Nanobody designs against a RidA family protein

The target was a RidA family protein from Betaproteobacteria, possibly a single domain of it. The site was a surface formed by helices and neighbouring loops, with a mixture of nonpolar and charged side chains. The binder was a nanobody, with three variable loops (CDR1, CDR2 and CDR3) on a framework. All structures and outcomes here were computed rather than measured, so even a believable effect on binding remains a prediction.

Target sequence: MGVVAPGSRLVFVAGQGGETEDGRLPPDFSGQARQALANLCVALAAAGAEPADVVKLTVLIVDHDETRLRVLGEALDRVWGAAMKPTCTLIPVPRLALDGMLFEVEALAALPA

Starting nanobody: QVQLVESGGGLVQAGGSLRLSCAASGRTTSIIVTGWFRQAPGKEREIVGAINNILDTTYYADSVRGRVTISRDYAQNTVYLQMNSLKPEDTAVYYCAAGTPYNRAEVGDPSHYDYWGQGTQVTVSS

Modelled complex:
């Protein structure tokens, strides 16, 4: 459960796909998931936030199965480490915005006033 | 804020090996890149290598390529620098640093690292 203090500034981070700096997508799901989370971390930093400030994740996965669930879990562990992970909803989807996208993550973070 | 503490430095004979550790504490989820730098007497601080904490991708300076490996234990918030085939020219104070350099051009630039350890001395005798 995530609770936001009164007066907090909310940061809404648009969905991040697994595109690398040059716009390419890693060919495999694991690479896309890790890259998308790296892109999320960059976006959070630009707003003055970090993963520990995130209260909610929404993850969209093409061709979801329990193998991909484990890959997601490992990718989240890499980012949050020993910190408590945010609340997270995983939504299997038929496809994402661009051809070849397998993974997208969006986040809601809260910063003190 | 992040605190970084290096350990594992010391005296070693040429050809030997040494593993340095960088333990992070504080708001460790803010760390995207961990870099290892070194500074020999009378020289500028230079990059040894770096790791992206999320992607596990690594970068190594040409002067140490093939002789060093950087790895990360994310559960312990610790980054390691394994150095092999040490040479007297590797003698320096070694620093770990944390920051958000965006690309390869920035990864070797100390100004893109916001947090620094106090350093650990490595001395390689002939």
């Amino acid at each position: 459960m995530g609770v936001v203090a009164p007066g907090s500034r909310l940061v809404f981070v648009a969905g991040q796909g697994g595109e690398t700096e040059d716009g390419r997508l890693p060919p495999d799901f694991s690479g896309q998931a890790r890259q998308a989370l790296a892109n999320l971390c960059v976006a959070l930093a630009a707003a003055g936030a970090e993963p520990a400030d995130v209260v909610k994740l929404t993850v969209l996965i093409v061709d979801h199965d329990e193998t991909r669930l484990r890959v997601l879990g490992e990718a989240l562990d890499r980012v949050w480490g020993a910190a408590m992970k945010p609340t997270c909803t995983l939504i299997p989807v038929p496809r994402l915005a661009l051809d070849g996208m397998l993974f997208e993550v969006e986040a809601l973070a809260a910063l003190p006033a | 804020q992040v605190q970084l503490v290096e350990s594992g430095g010391g005296l070693v004979q040429a050809g030997g090996s040494l593993r340095l550790s960088c333990a992070a504490s504080g708001r460790t989820t803010s760390i995207i890149v961990t870099g290892w730098f070194r500074q020999a007497p009378g020289k500028e601080r230079e990059i040894v290598g770096a790791i992206n904490n999320i992607l596990d991708t690594t970068y190594y300076a040409d002067s140490v390529r093939g002789r060093v490996t950087i790895s990360r234990d994310y559960a312990q918030n610790t980054v390691y620098l394994q150095m092999n085939s040490l040479k007297p020219e590797d003698t320096a104070v070694y620093y770990c640093a944390a920051g958000t350099p965006y690309n390869r051009a920035e990864v070797g630039d100390p100004s893109h690292y916001d947090y620094w350890g106090q350093g650990t001395q490595v001395t390689v005798s002939s």

Residues are numbered sequentially along each chain, without an antibody numbering scheme. In the starting model, the binder's CDR1 lay against the target's E50–D53 stretch and W80, while CDR2 met the target helix carrying R34–C41 and reached across to R78 and V79. The binder's framework residues R72 and Y74 also met target R78, and its CDR3 residue Y102 touched target E21. Each design was a mutation of the running best, initially this starting nanobody, and was compared with it.

1. S30→E in CDR1 was predicted to weaken binding greatly. The binder's serine had rested against target E50 and hydrogen-bonded to it through the backbone. The variant could not be placed reliably on the target, so its contacts were unknown, but a glutamate here would probably bring one negative charge up against another.

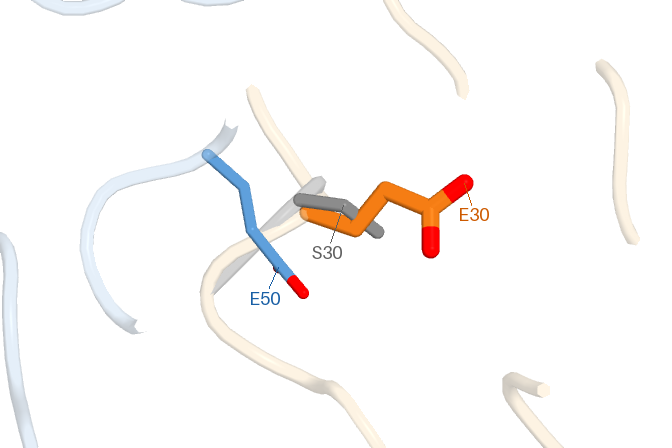
S30→E beside target E50, with the old side chain gray, the new one orange and target residues blue, as in all the close-ups. Dashes in these pictures mark polar contacts in a single prediction; the text goes by what most predictions agree on, which may be fewer bonds.

2. I54→V in CDR2 was predicted to strengthen binding, and this design became the running best. The isoleucine had sat against target L37, A38, C41 and V79. Valine, one carbon smaller, gave up C41 and kept the others. Nearby, binder L55 gained a backbone hydrogen bond to target R34, and binder D56 settled against target R78. The smaller side chain may have let the whole loop seat more closely.

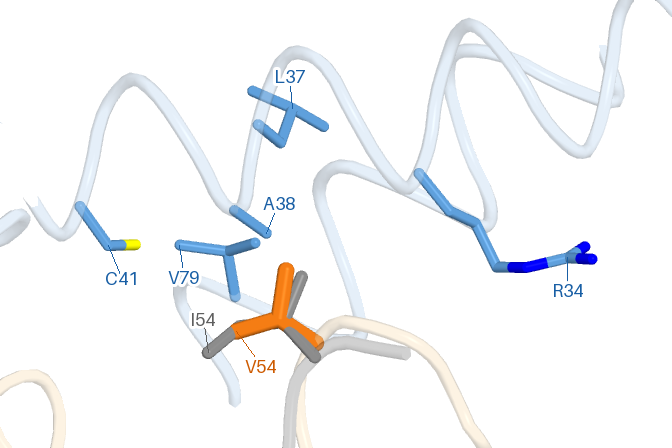
I54→V among target R34, L37, A38, C41 and V79.

3. With T29→W in CDR1, predicted binding weakened sharply. The threonine had hydrogen-bonded to target E50 and the backbone of target A52, while nestling against P51, A52 and W80. No dependable binding arrangement emerged for the variant. Tryptophan lacks the hydroxyl and was probably too bulky for so enclosed a position.

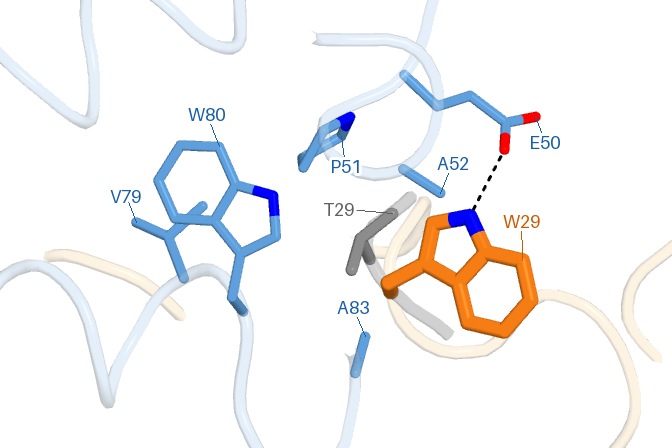
T29→W with target E50, P51, A52, V79, W80 and A83.

4. L55→R in CDR2 was predicted to weaken binding by a wide margin. The leucine had lain along target R34, Q35 and A38, with its backbone hydrogen-bonded to R34. The variant's placement was uncertain. A likely explanation is that arginine replaced a compact nonpolar contact with a positive charge next to the target's own positive R34.

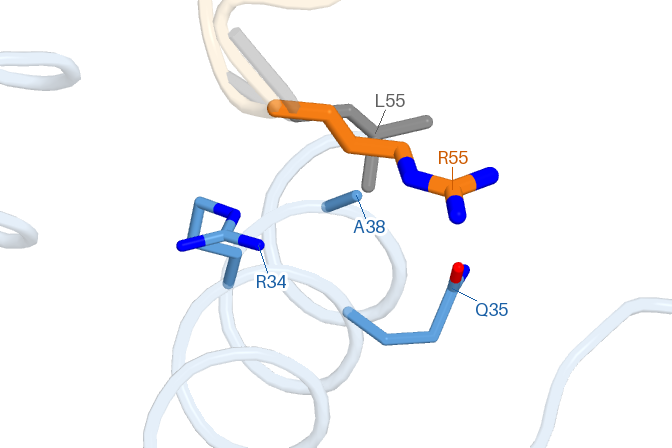
L55→R, overlaid on the earlier design's pose, near target R34, Q35 and A38.

5. A large predicted loss of binding followed R27→N in CDR1. The arginine had leaned on target E50 and formed salt bridges, attractions between opposite charges, with target E50 and D53. Asparagine is short and neutral, so it could not replace those interactions, which may be why the model no longer settled on a position for the nanobody.

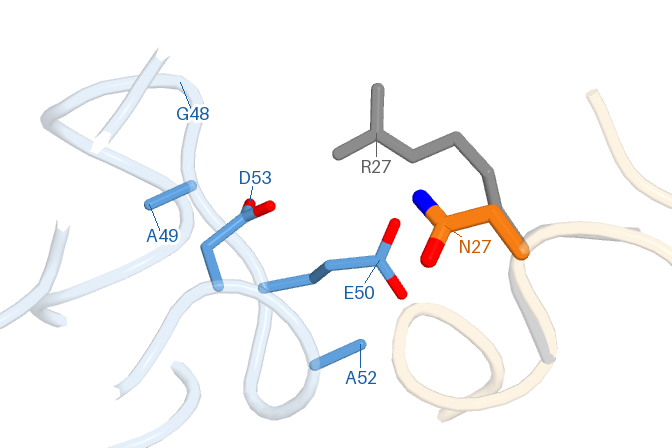
R27→N, overlaid on the earlier design's pose, near target G48, E50 and D53.

6. T28→A in CDR1 was predicted to weaken binding severely. The threonine had only grazed target E50, yet the variant had no trustworthy placement. So slight a contact does not explain the result. The threonine may instead have helped to shape the loop that presents its neighbours to the target.

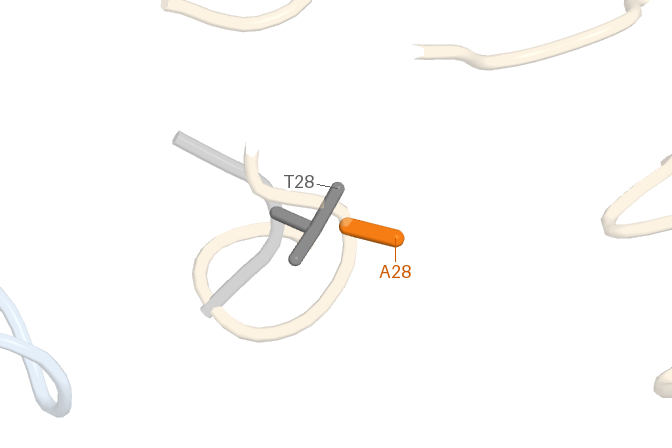
T28→A, with no target residue close enough to be drawn.

7. N52→H in CDR2 strengthened predicted binding and joined V54 in the running best. The asparagine had made no lasting contact with the target, and the histidine only brushed target A38. Its ring may have filled a little space at the edge of the interface or supported CDR2, but the contacts alone do not account for the gain.

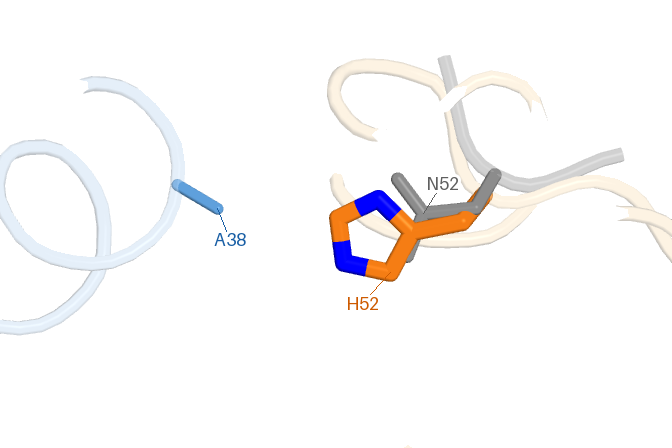
N52→H beside target A38.

8. S30→E, now in a binder carrying H52 and V54, was predicted to weaken binding. The loss was smaller than in design 1, and this time the contacts could be read. The glutamate kept the backbone hydrogen bond to target E50 but put its negative charge close to that residue, supporting repulsion as the cause. Elsewhere, binder D56 lost its close fit against target R78.

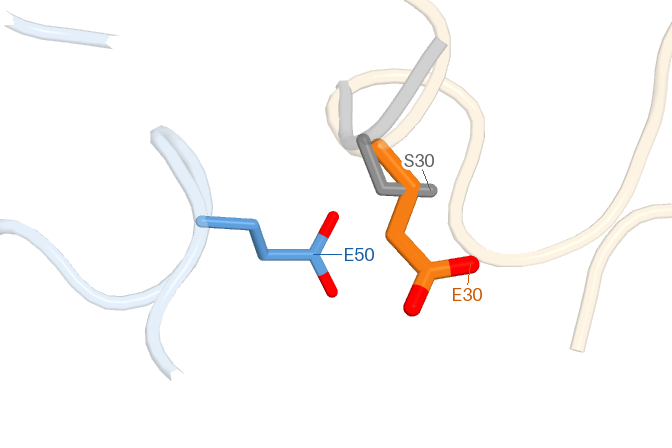
S30→E next to target E50.

9. V54→L was predicted to make binding much weaker. The valine had fitted against target L37, A38 and V79, whereas the leucine variant found no convincing position. Leucine is also nonpolar, but it branches one carbon farther from the backbone than valine or isoleucine. Together with design 2, this suggested a shallow patch that suits a small side chain branched near its base.

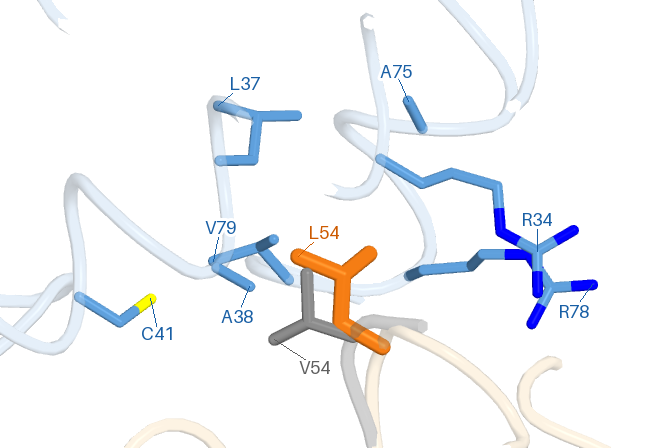
V54→L with target R34, L37, A38, C41, R78 and V79.

10. R27→N, repeated on the current running best, was predicted to weaken binding greatly. In this background the arginine had rested on target E50 and formed a salt bridge with it, without the link to target D53. The variant again could not be placed with confidence, so the changes in CDR2 did not appear to make the arginine dispensable.

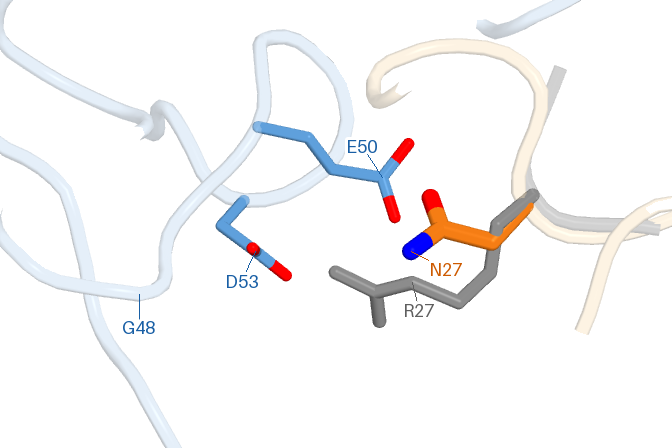
R27→N, overlaid on the earlier design's pose, with target G48, E50 and D53.

11. For R27→I, the prediction was a steep weakening of binding, with no reliable model of the complex. Isoleucine offers nonpolar surface that might stand in for the arginine's stem against target E50, but it cannot form the salt bridge. Since a polar and a nonpolar replacement had both lost, the position probably needed the arginine's positive charge, its reach, or both.

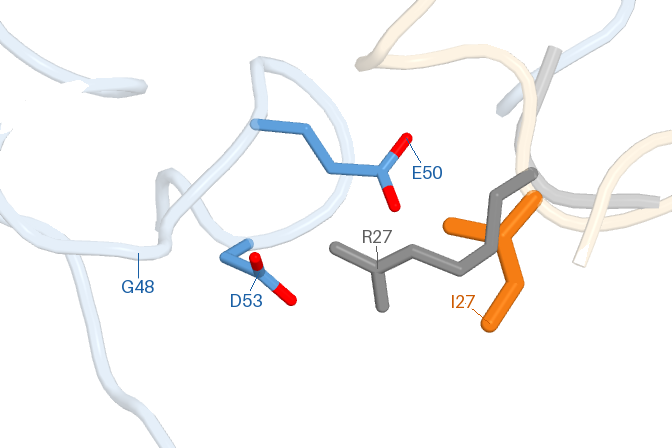
R27→I, overlaid on the earlier design's pose, near target G48, E50 and D53.

12. S30→P was predicted to weaken binding drastically and left the nanobody's position unresolved. The serine had used its backbone to hydrogen-bond to target E50. Proline has no backbone NH to donate, and its ring restricts how the chain can bend, so it may have both removed that bond and distorted CDR1.

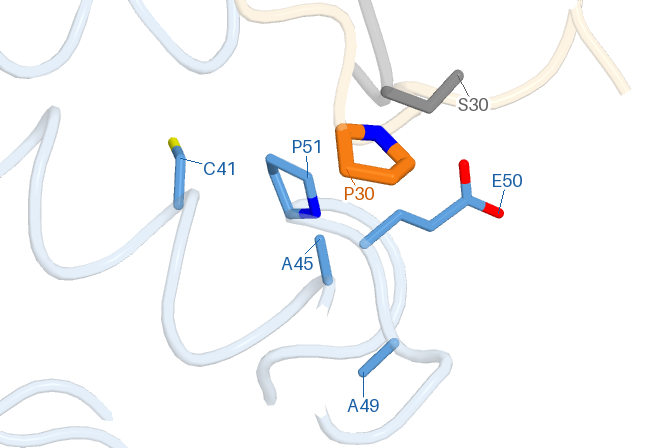
S30→P with target C41, A45, A49, E50 and P51.

13. Predicted binding became far weaker with T28→R. The threonine had made only glancing contact with target E50, and although an arginine near that acid might look attractive, the variant gave no credible arrangement. The contacts again offered little explanation. With both a smaller and a larger replacement losing, a role for threonine in holding the loop's shape remained plausible.

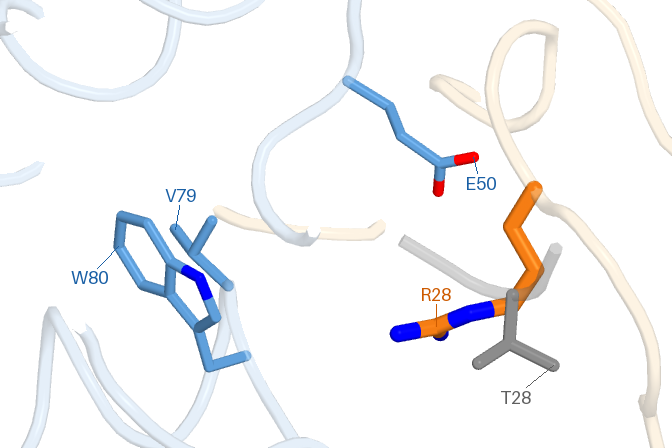
T28→R, overlaid on the earlier design's pose, with target E50, V79 and W80.

14. T29→S was predicted to weaken binding heavily, and the variant could not be positioned reliably. Serine keeps a hydroxyl that could in principle hydrogen-bond to target E50 and the A52 backbone, but it lacks threonine's methyl group. That methyl probably helped to fill the space by target P51, A52 and W80, and may also have kept the hydroxyl correctly aimed.

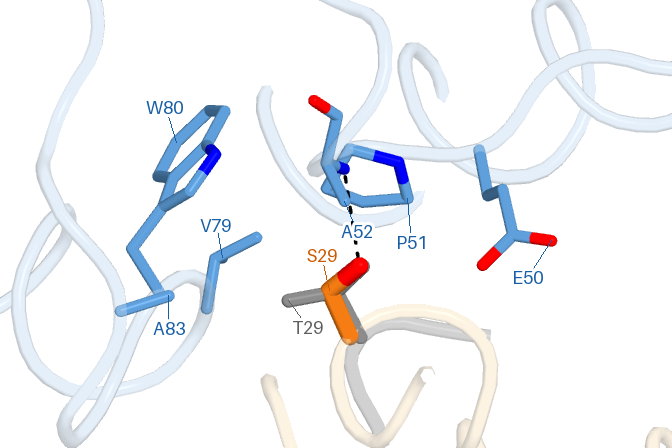
T29→S among target E50, P51, A52, V79, W80 and A83.

15. T29→I brought a large predicted weakening of binding, with the placement left in doubt. Isoleucine keeps threonine's branched shape but is larger and has no hydroxyl for target E50 or the A52 backbone. Read alongside tryptophan and serine, it suggested that this position needed hydrogen bonding and a snug fit together.

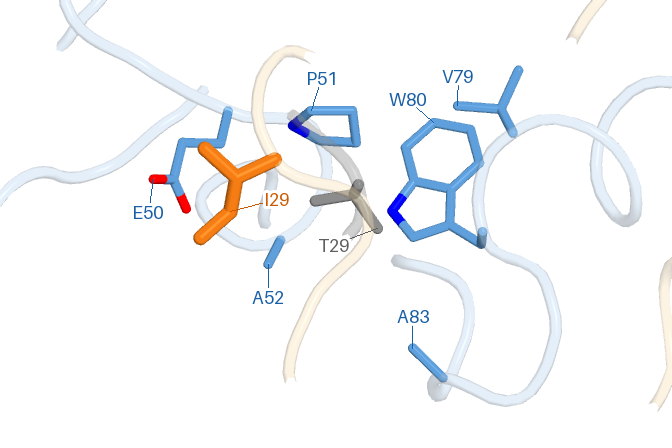
T29→I with target E50, P51, A52, V79, W80 and A83.

16. S30→Q left predicted binding essentially unchanged and was not carried forward. Like serine, glutamine lay against target E50 and hydrogen-bonded to it through the backbone. It added a side-chain hydrogen bond to E50, whose benefit may have been offset by the cost of fixing a flexible side chain in place. Because glutamine is about the size of glutamate, this pointed to charge rather than bulk as the problem in designs 1 and 8.

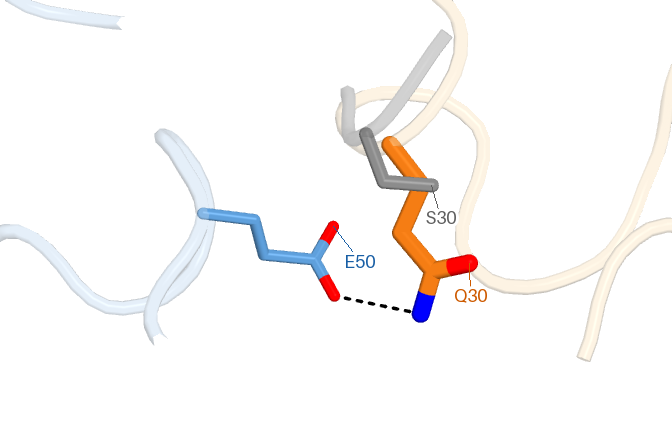
S30→Q beside target E50.

17. A105→G in CDR3 was predicted to strengthen binding, and the design became the running best. Neither the alanine nor the glycine kept any contact with the target. The gains came elsewhere in the loop: binder P101 came to rest on target V42 and A45, and binder Y102 hydrogen-bonded to the backbone of A45. Glycine allows backbone angles that alanine disfavors, which may have let CDR3 turn toward this helix.

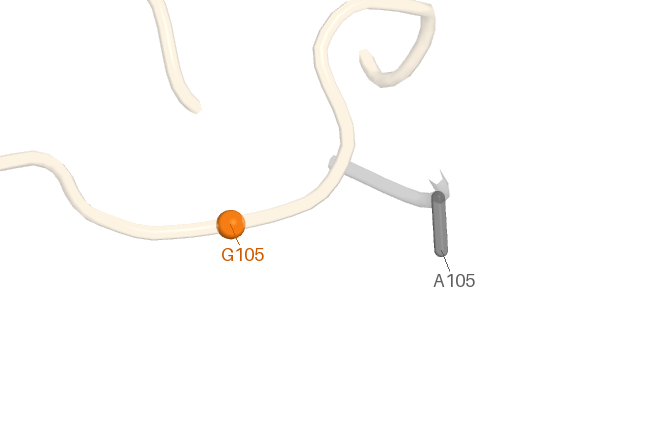
A105→G, with the old binder overlaid on the new pose and no target residue close enough to be drawn.

The best design overall carried N52→H + I54→V + A105→G. It was predicted to bind far more strongly than the starting nanobody, and its interface was modelled with confidence.

Final nanobody: QVQLVESGGGLVQAGGSLRLSCAASGRTTSIIVTGWFRQAPGKEREIVGAIHNVLDTTYYADSVRGRVTISRDYAQNTVYLQMNSLKPEDTAVYYCAAGTPYNRGEVGDPSHYDYWGQGTQVTVSS

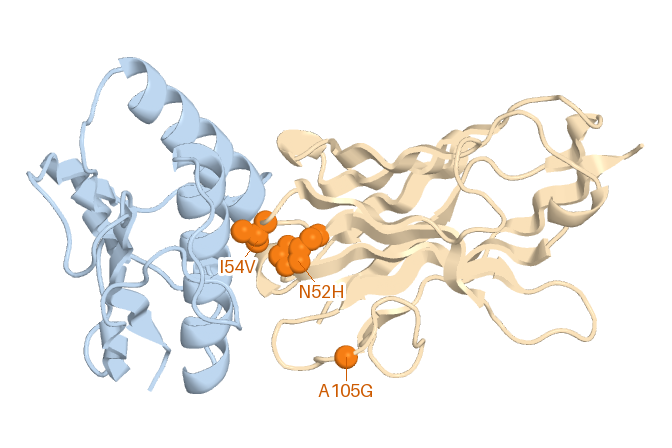
The whole final complex, with the target pale blue, the binder pale orange and the side chains that differ from the start as orange spheres.

Against this target, the predictions favored keeping CDR1 closely matched to the acidic stretch around target E50. That meant a long, positive arginine at binder position 27 for target E50 and D53, a threonine at 29 to hydrogen-bond while fitting against target P51, A52 and W80, and a neutral residue with a free backbone NH, serine or glutamine, at 30. Threonine was also preferred at binder position 28, despite its minimal contact.

In CDR2, the predictions favored a small branched valine at 54 against target L37, A38 and V79, a nonpolar leucine at 55 along target R34, Q35 and A38, and histidine at 52. Binder D56, R72 and Y74 gathered around target R78 in the final model, though none was tested by mutation. In CDR3, glycine at 105 was favored, apparently because it let binder P101 and Y102 engage the target helix from C41 to A46.

The changes to avoid, by these predictions, were like charges beside target E50 or R34, proline at binder position 30, leucine at 54, and the loss of the binder's R27, T28 or T29.